# Reading an Interface Around P128: Mutations on a Small Helical Binder

What does a binder do with a proline? The target's P128 sits in a loop, rigid and nonpolar, with L126 and L127 just before it and the small residues G129, A130, A131 and G132 just after. The target is a DUF985 domain-containing protein from Gammaproteobacteria, and the binder is a 63-residue helical minibinder. Structures and outcomes alike are computed, not measured: each effect comes from comparing interfaces as a predictive model builds them.

Target sequence: MTDPLPPTPACSARQLLTALNLEPHTEGGYYRRTFQTDQRPMLASAGGQRYLMTSIYYLLTGDSPIGHFHLNQSDILHYFHLGDALEYCLVYPDGRLETRVMGSDVLAGQCLQLHVPGGVWKASRLLPGAAGYGLISEAVCPGFDYADMQLGCKRQLSERFPRHAKLFERLCQS

Starting binder sequence: METAEERLDRFLEFLKKNYPDVYGSITSDDEDAQDAVIDRYLKVFNKKGAELFEEYLKRRRAQ

Computed backbone of the complex, before any changes:
């Protein structure tokens, strides 16, 4: 009997969490910083010194399927690695909503790489699929610092962008 | 390792918790609702997810 289902994933979410030594992220999902530009001069910014670039692994799972809305001052490149597709919701300062799907099915229009500019509200969620997780990396320039990040509040975001109130109900942490 | 049946059960549990409208549509008797969900995933989101929806429906119809 031939199995008509998609191929079995190479590993489970639990195996990835252990192998990559990931820990819970405050905005949802799991992460670990893998790189910072220790050997380069720091950038001066209004909020202090920053590495030129930092990078993390980021994982969404069935038990933590949402990277909740947040804003960062830095530019972030996202790189899809493996697992199920991830849906990104981007709300621009003028209120425009852009929805992108990161995943391996390039011919279906999924992207392997996604740029989110500084100043754009971003959320992500795990789409249904066979693996039950989605793994990416994020490269952040200037390097990530919590002083540059702001978690979204559904009340504030809905007041500012009332057209997207239902989206904020689903994807804001608070 | 996870069996095919365990994967479908996990997939359905994930849908029920995180995408309840999709879960309701795919588990209903309404073939138009089932087809709309599958078509959306084929065209926009995740072809591999659409294949799991189709496999679920196939197994359900067989018994």
């Amino acid at each position: 009997m031939t199995d008509p289902l998609p191929p079995t994933p190479a590993c489970s979410a639990r195996q990835l969490l252990t192998a990559l030594n990931l820990e819970p992220h405050t905005e949802g999902g799991y992460y670990r910083r893998t790189f910072q530009t220790d050997q380069r001069p720091m950038l001066a910014s209004a909020g202090g010194q920053r590495y030129l670039m930092t990078s993390i692994y980021y994982l969404l799972t069935g038990d933590s399927p949402i990277g909740h809305f947040h804003l960062n001052q830095s530019d972030i490149l996202h790189y899809f690695h493996l697992g199920d597709a991830l849906e990104y919701c981007l709300v621009y300062p003028d209120g425009r909503l852009e929805t992108r799907v990161m995943g391996s099915d390039v011919l279906a229009g999924q992207c392997l790489q996604l740029h989110v500019p500084g100043g754009v509200w971003k959320a992500s969620r795990l789409l249904p699929g066979a693996a039950g997780y989605g793994l990416i990396s994020e490269a952040v320039c200037p390097g990530f610092d919590y002083a540059d990040m702001q978690l979204g509040c559904k009340r504030q975001l809905s007041e500012r962008f009332p057209r997207h109130a239902k989206l904020f109900e689903r994807l804001c942490q608070s | 390792m996870e069996t095919a049946e365990e994967r479908l059960d996990r997939f359905l549990e994930f849908l029920k918790k995180n995408y309840p409208d999709v879960y309701g549509s795919i588990t209903s008797d309404d073939e138009d609702a089932q087809d709309a969900v599958i078509d959306r995933y084929l065209k926009v989101f995740n072809k591999k997810g659409a294949e799991l929806f189709e496999e679920y429906l196939k197994r359900r119809r067989a018994q």

In the starting model, the binder's F11, F14, L15, Y19 and Y41 all lie against P128. F14 also reaches the target's G62, P65 and L126. R7 and R10 offer hydrogen bonds to the neighboring loops, F45 rests on L127, L52 covers G129 and A130, and E51 and E55 lie near P6 and L5. Each trial changes the running best, the best design so far, which at first is the starting design. Try to guess each answer before reading it.

## 1. Trial 1: R7I

Problem: R7 is on helix 1 of the binder, facing the target's P6, T8 and A130. What happens when this long, charged side chain becomes a branched, nonpolar one?

Solution: R7I leaves computed binding about where it was, and the running best stays unchanged. R7 hydrogen-bonds to T8 and to the backbone of P6, and rests on A130. I7 keeps only the A130 contact, while Y19 gains one with L127. The polar contacts at this position probably contribute little overall.

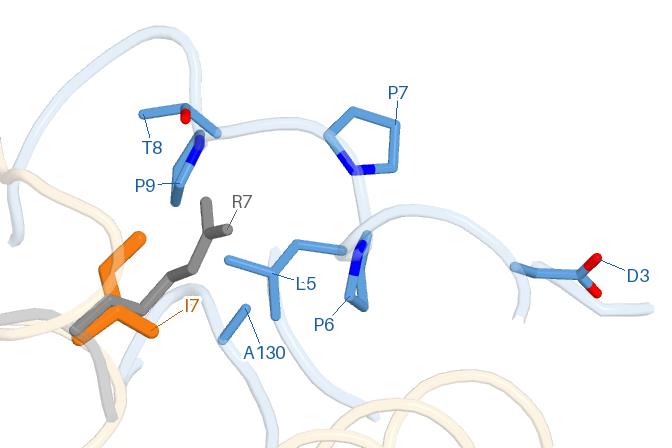
Close-up of R7I, with the old side chain gray, the new one orange, and the target's D3, L5, P6, P7, T8, P9 and A130 blue. The close-ups each come from a single predicted structure, whose polar contacts are dashed; the description keeps to bonds found in a majority of the models.

## 2. Trial 2: N18D and F45Y

Problem: N18 lies near the end of helix 1, and F45 is on helix 3. One mutation adds a negative charge and the other adds a hydroxyl to an aromatic ring. How does the pair fare?

Solution: Together, N18D and F45Y are predicted to destabilize the complex severely, so neither is kept. N18 only grazes the target's G62 and P65, whereas F45 packs against L127 and its backbone hydrogen-bonds to Q110. With both changes, the model finds no reliable placement for the binder. The added hydroxyl may sit poorly beside nonpolar L127, but the pair cannot be separated.

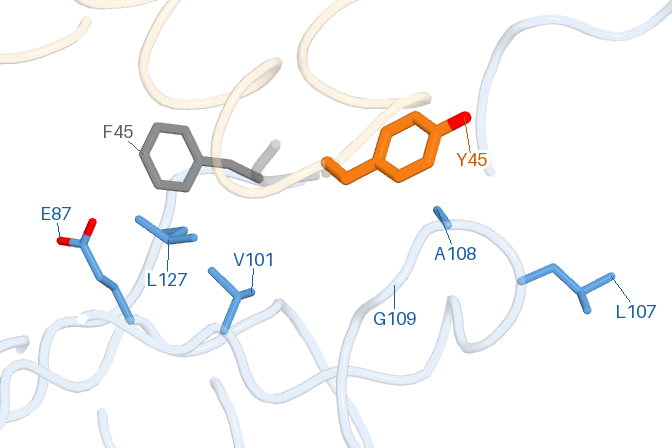
Close-up of F45Y, showing the target's E87, V101, L107, A108, G109 and L127.

## 3. Trial 3: K48N and E55S

Problem: Both residues are on helix 4, and both mutations shorten a charged side chain into a neutral polar one. Does this edge of the binder need the longer side chains?

Solution: Computed binding goes down by a wide margin, and the running best stands. K48 has only a light contact with the target's P6, while E55 packs against L5. The altered binder has no dependable modelled position. Lost reach toward L5 and P6 is a possible cause, though the trial cannot say which mutation matters more.

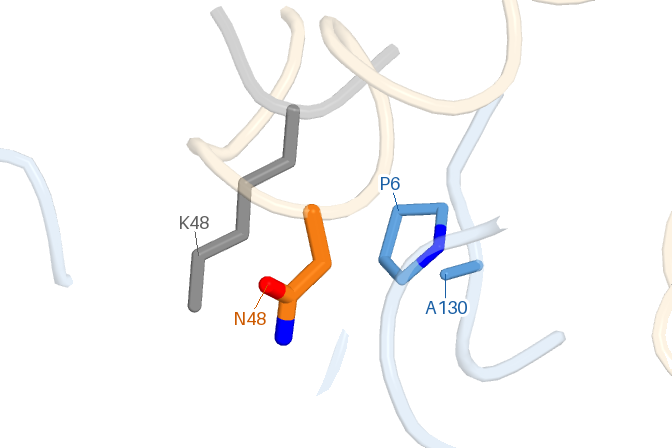
Close-up of K48N, showing the target's P6 and A130.

## 4. Trial 4: N46S and L52I

Problem: N46 is in a loop and L52 is on helix 4. The first mutation makes a polar side chain smaller, and the second only moves a branch point. Can changes this modest matter?

Solution: They can: the pair is predicted to stabilize the complex, and both mutations enter the running best. N46 lightly touches the target's A85 and Q110, while S46 hydrogen-bonds to D105 and packs against it. I52 keeps L52's contacts with G129 and A130. F53 gains P128, although F11 loses its firm packing on P128 and G129, and E51 loses P6. The new polar contact with acidic D105 may help, but the gain belongs to the pair.

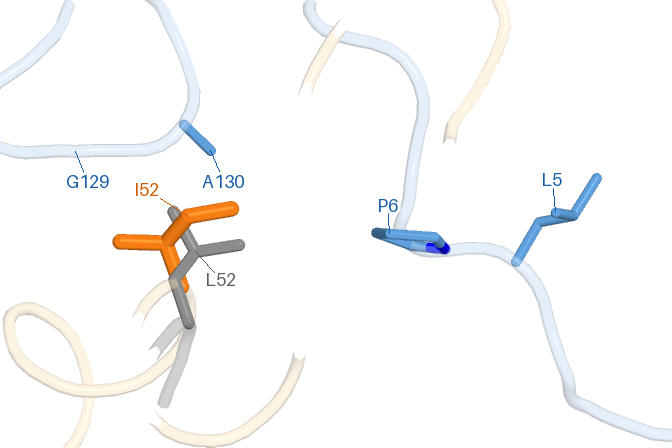
Close-up of L52I, showing the target's L5, P6, G129 and A130.

## 5. Trial 5: F45W

Problem: In the running best, F45 on helix 3 faces the target's V101 and L127. Would a larger aromatic ring serve better here?

Solution: F45W is predicted to destabilize the complex, and F45 remains. F45 packs on V101 and L127, with a backbone hydrogen bond to Q110. W45 holds L127 and picks up P128, but loses V101 and the backbone bond. E55 gains L5 elsewhere. The extra bulk may be what disturbs the earlier arrangement.

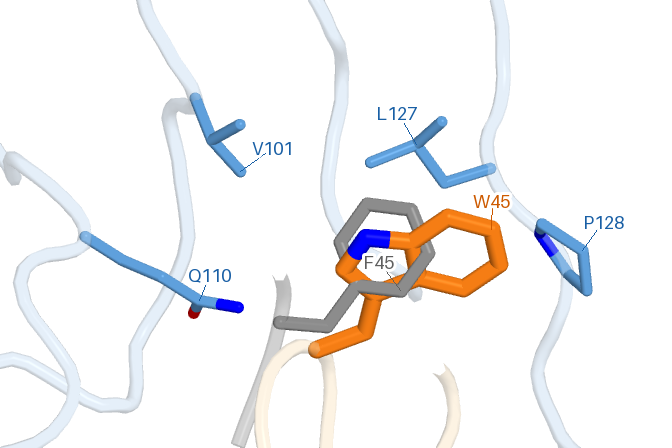
Close-up of F45W, showing the target's V101, Q110, L127 and P128.

## 6. Trial 6: F14L

Problem: F14 is in the middle of helix 1, pointing into the nonpolar surface around P128. Leucine is nonpolar too, but smaller and without a ring. Is being nonpolar enough?

Solution: Computed binding goes down sharply, and F14 stays. The phenylalanine packs on the target's G62, P65, L126 and P128 at once. With L14, the model no longer places the binder with any certainty. As this is a single mutation, the loss is its own; leucine probably fills the site less well than the flat ring.

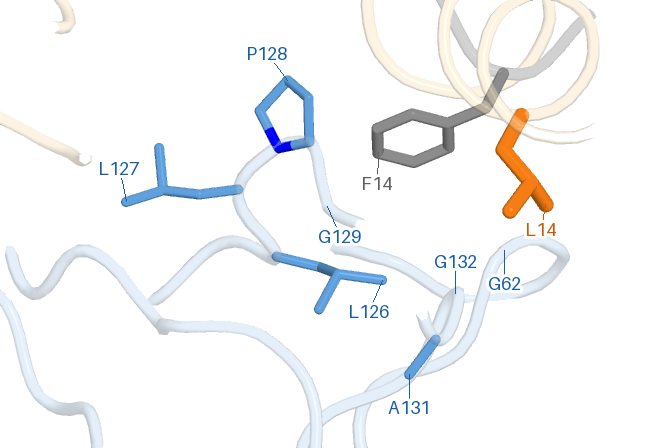
Close-up of F14L, showing the target's G62, L126, L127, P128, G129, A131 and G132.

## 7. Trial 7: R7L and R10Y

Problem: Two arginines, one helical turn apart on helix 1, are replaced together, one by leucine and the other by tyrosine. What does the helix lose with its two positive charges?

Solution: This pair is predicted to destabilize the complex heavily and is not kept. In the running best, R7 packs on the target's A130, while R10 hydrogen-bonds to the backbone of A130 and A131. The double mutant has no trustworthy modelled pose. Since R7I alone changed little earlier, the loss of charge at position 10 is a reasonable suspect, but not a proven one.

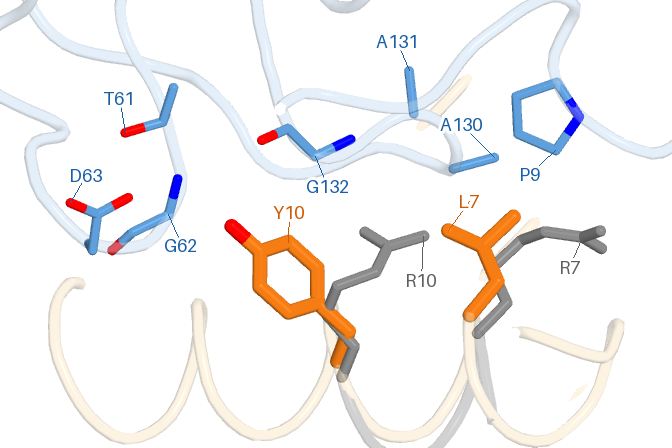
Close-up of R10Y and R7L, the variant laid onto the earlier design's pose, showing the target's P9, T61, G62, D63, A130, A131 and G132.

## 8. Trial 8: F45I

Problem: Position 45 on helix 3 comes up again, this time with the ring replaced by a compact, branched side chain. What should we expect near L127?

Solution: Computed binding goes up, and F45I joins the running best. I45 gives up the target's V101 but keeps L127 and the backbone hydrogen bond to Q110. F14 and V44 both gain packing on L127. A smaller nonpolar side chain may simply leave its neighbors more room.

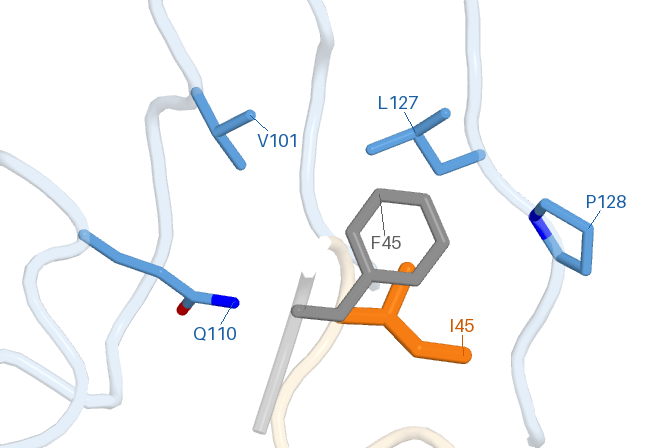
Close-up of F45I, showing the target's V101, Q110, L127 and P128.

## 9. Trial 9: F11I and Y41L

Problem: F11 on helix 1 and Y41 on helix 3 both lie near P128. Each gives up an aromatic ring for a smaller aliphatic side chain. Can the interface spare them?

Solution: The pair is predicted to stabilize the complex, and both mutations are carried forward. F11 had only light contact with the target's P128 and G129, while I11 packs on A130. Y41 packs on P128, and L41 merely grazes it. I45 gains P128, but R7 loses A130, F14 loses L127 and I52 loses G129. This mixed exchange does not clearly explain the improvement, nor does it show which mutation earns it.

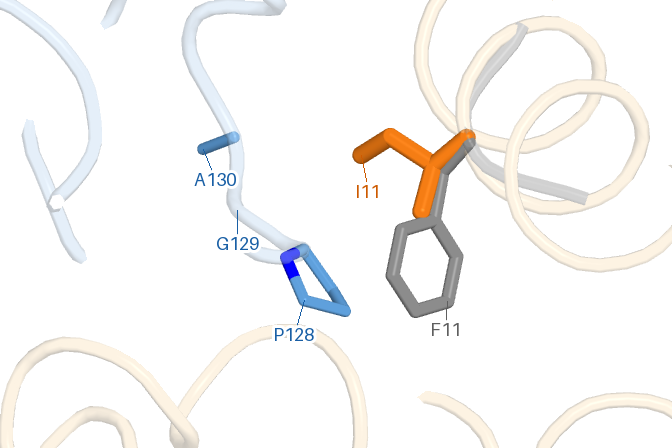
Close-up of F11I, showing the target's P128, G129 and A130.

## 10. Trial 10: R10Q and F53I

Problem: R10 on helix 1 becomes a shorter, uncharged polar residue, and F53 on helix 4 trades its ring for an aliphatic branch. Are these fair substitutes?

Solution: The prediction is a large loss of binding, and the running best is unchanged. R10 hydrogen-bonds to the backbone of the target's A130, and F53 packs on P128 and G129. Neither contact can be followed in the variant, whose placement is unreliable. Glutamine's shorter reach may cost the bond, but the loss of F53's ring could matter as much.

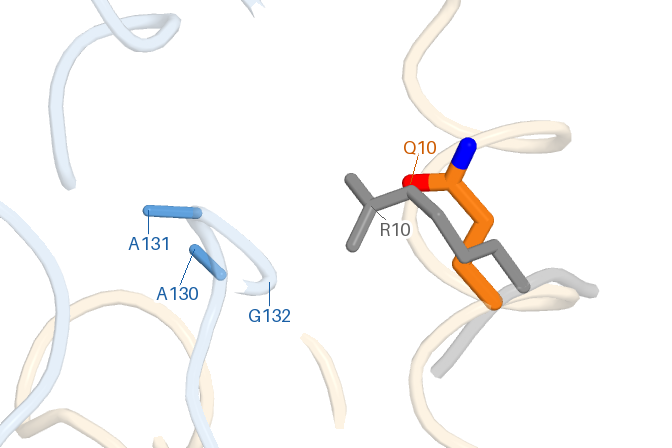
Close-up of R10Q, the variant laid onto the earlier design's pose, showing the target's A130, A131 and G132.

## 11. Trial 11: I45Y

Problem: I45 on helix 3 now becomes tyrosine, which is larger, aromatic and carries a hydroxyl. Does a ring suit this position in the newer background?

Solution: I45Y is predicted to destabilize the complex strongly, so I45 remains. Y45 still packs on the target's L127 and P128, but the backbone hydrogen bond to Q110 disappears. R7 gains A130 while I11 loses it. The polar, bulkier side chain may disturb the backbone's position, though these contacts alone hardly account for so large a drop.

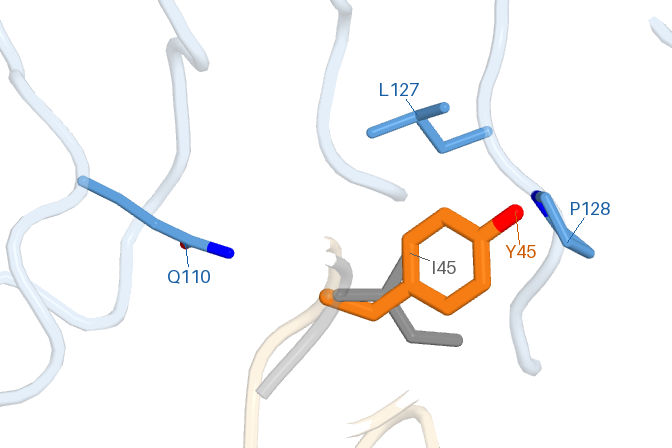
Close-up of I45Y, showing the target's Q110, L127 and P128.

## 12. Trial 12: E51L and E55G

Problem: Two glutamates on helix 4 change together. One becomes nonpolar, and the other loses its side chain altogether. What does the edge near L5 and P6 make of that?

Solution: Computed binding goes down, and both glutamates stay. L51 packs on the target's D3 and P6, where E51 made only slight contact. G55 holds nothing steadily, whereas E55 packs on L5. Farther off, I45 loses its backbone bond to Q110, and A130 passes from I11 to R7. Glycine has no side chain to cover L5, which may outweigh the gain at 51, but the two effects are not separated.

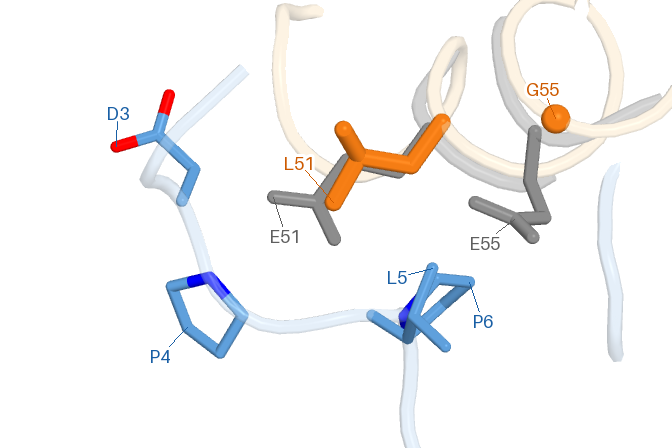
Close-up of E51L and E55G, showing the target's D3, P4, L5 and P6.

## 13. Trial 13: S46W

Problem: S46, in the loop after helix 3, is small and polar. Tryptophan is the largest side chain available. Is there space and use for it here?

Solution: The predicted effect is a severe destabilization, and S46 is retained. Serine hydrogen-bonds to the target's D105 and packs against it. With W46, the model cannot settle the binder on the site. A bulky, mostly nonpolar side chain is probably a poor partner for a charged aspartate.

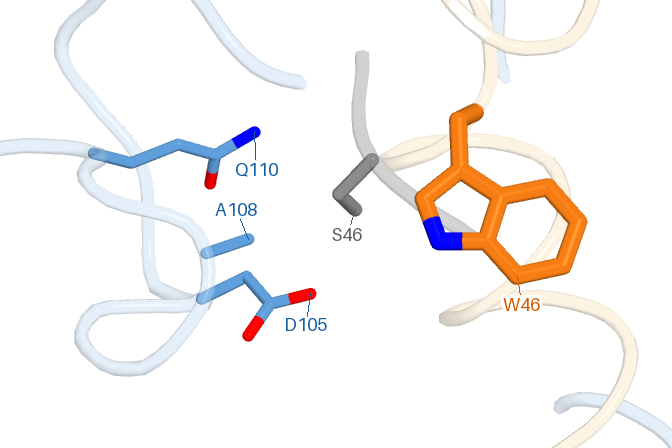
Close-up of S46W, the variant laid onto the earlier design's pose, showing the target's D105, A108 and Q110.

## 14. Trial 14: R10L and I11L

Problem: Neighbors on helix 1 both become leucine. For R10 that removes charge and polarity; for I11 it only shifts a branch. What is the combined effect?

Solution: Computed binding falls steeply, and neither mutation is adopted. R10 hydrogen-bonds to the backbone of the target's A130, and I11 packs on the same residue. The variant has no secure modelled pose. Leucine's side chain cannot form a hydrogen bond, so R10L is a likely contributor, but I11L is not cleared.

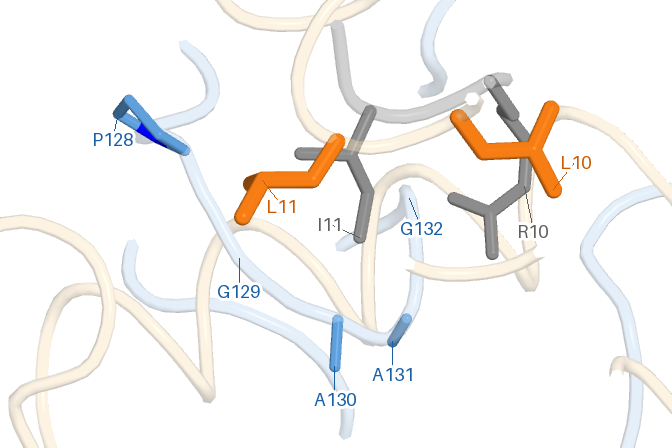
Close-up of R10L and I11L, the variant laid onto the earlier design's pose, showing the target's P128, G129, A130, A131 and G132.

## 15. Trial 15: Y19R and E55A

Problem: Y19 is in the loop after helix 1, and E55 is on helix 4. An aromatic becomes a positive charge, and an acid becomes a small methyl group. Will the site accept this?

Solution: The pair is predicted to destabilize the complex by a large margin, and the running best holds. Y19 hydrogen-bonds to the backbone of the target's L126 and packs on L127 and P128; E55 packs on L5. The model gives the variant no convincing position. A new positive charge near the target's R125 may be unfavorable, though E55A could share the blame.

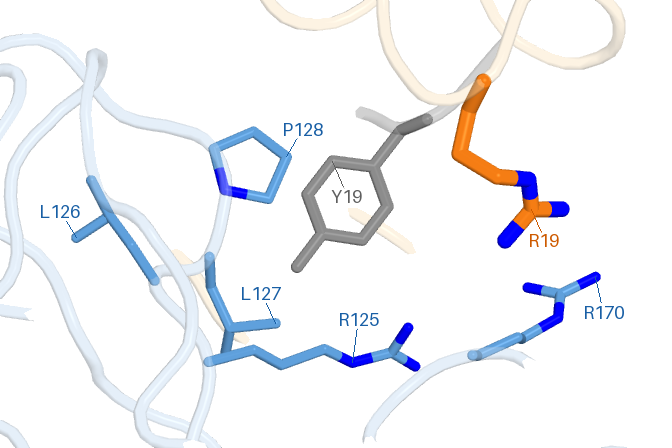
Close-up of Y19R, the variant laid onto the earlier design's pose, showing the target's R125, L126, L127, P128 and R170.

## 16. Trial 16: F14K

Problem: F14 on helix 1 is tested again, now against lysine, which is long, flexible and positively charged. Can reach replace the ring?

Solution: Computed binding drops drastically, and F14 stays in place. Its ring packs on the target's G62, P65, L126 and P128. Once lysine replaces it, the binder's modelled placement is no longer credible. A charge is probably costly to bury among these largely nonpolar neighbors.

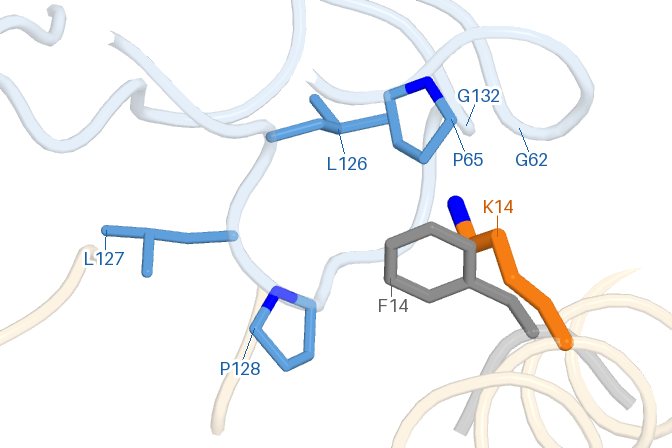
Close-up of F14K, the variant laid onto the earlier design's pose, showing the target's G62, P65, L126, L127, P128 and G132.

## 17. Trial 17: F14L and E55K

Problem: F14L returns in the newer background, joined by a charge reversal at E55 on helix 4. Does the changed setting alter the answer?

Solution: It does not: the pair is predicted to destabilize the complex greatly, and the running best is kept. F14 still spans the target's G62, P65, L126 and P128, and E55 packs on L5. The variant again lacks a reliable pose. The smaller, ringless leucine was already harmful alone in an earlier background, so E55K's own effect stays hidden.

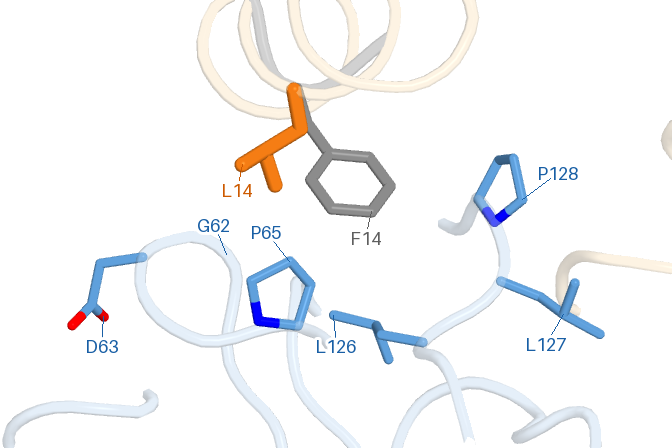
Close-up of F14L, the variant laid onto the earlier design's pose, showing the target's G62, D63, P65, L126, L127 and P128.

## What this target wants from a binder

The overall best is the design that emerged from trial 9, carrying F11I, Y41L, F45I, N46S and L52I. It is predicted to bind far better than the start, with a confidently modelled interface. Whether it binds in reality is unknown.

Final binder sequence: METAEERLDRILEFLKKNYPDVYGSITSDDEDAQDAVIDRLLKVISKKGAEIFEEYLKRRRAQ

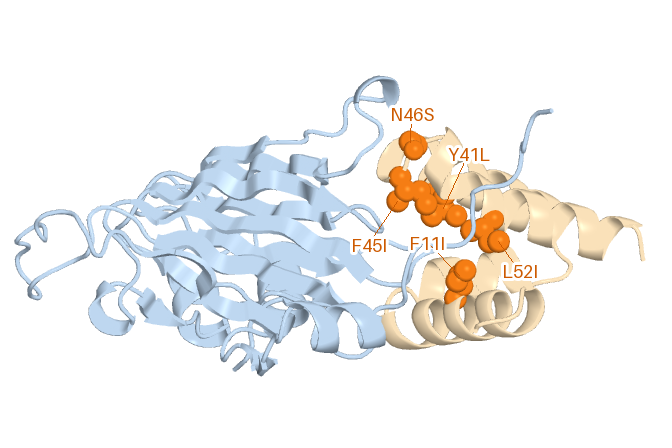
The whole final complex, with the target pale blue, the binder pale orange, and the side chains that differ from the start shown as orange spheres.

The clearest lesson is at position 14, facing the target's G62, P65, L126 and P128. The predictions favor phenylalanine there: leucine and lysine each fail alone. Position 45, against L127 and P128, favors compact, nonpolar isoleucine. Tryptophan and tyrosine both do worse as single mutations, and both lose the backbone bond to Q110. At position 46, beside D105, a small polar serine is favored and a bulky tryptophan should be avoided.

Other lessons carry more doubt. Every replacement of R10 tried, by tyrosine, glutamine or leucine, came with a second mutation and did far worse, so keeping an arginine to hydrogen-bond with the A130 loop is prudent. Likewise, Y19 and F53, both near P128, were changed only in losing pairs, and aromatics remain the safer choice. E55, beside L5, lost in every pair that altered it, but never alone. Isoleucine at 11 and 52 and leucine at 41 arrived in winning pairs, so their separate worth is unknown. Position 7 appears tolerant, since isoleucine there changed little.

Taken together, the predictions favor an aromatic ring at 14, a trim nonpolar residue at 45 and a small polar one at 46, and they advise against placing bulk or charge where the site has shown no use for it.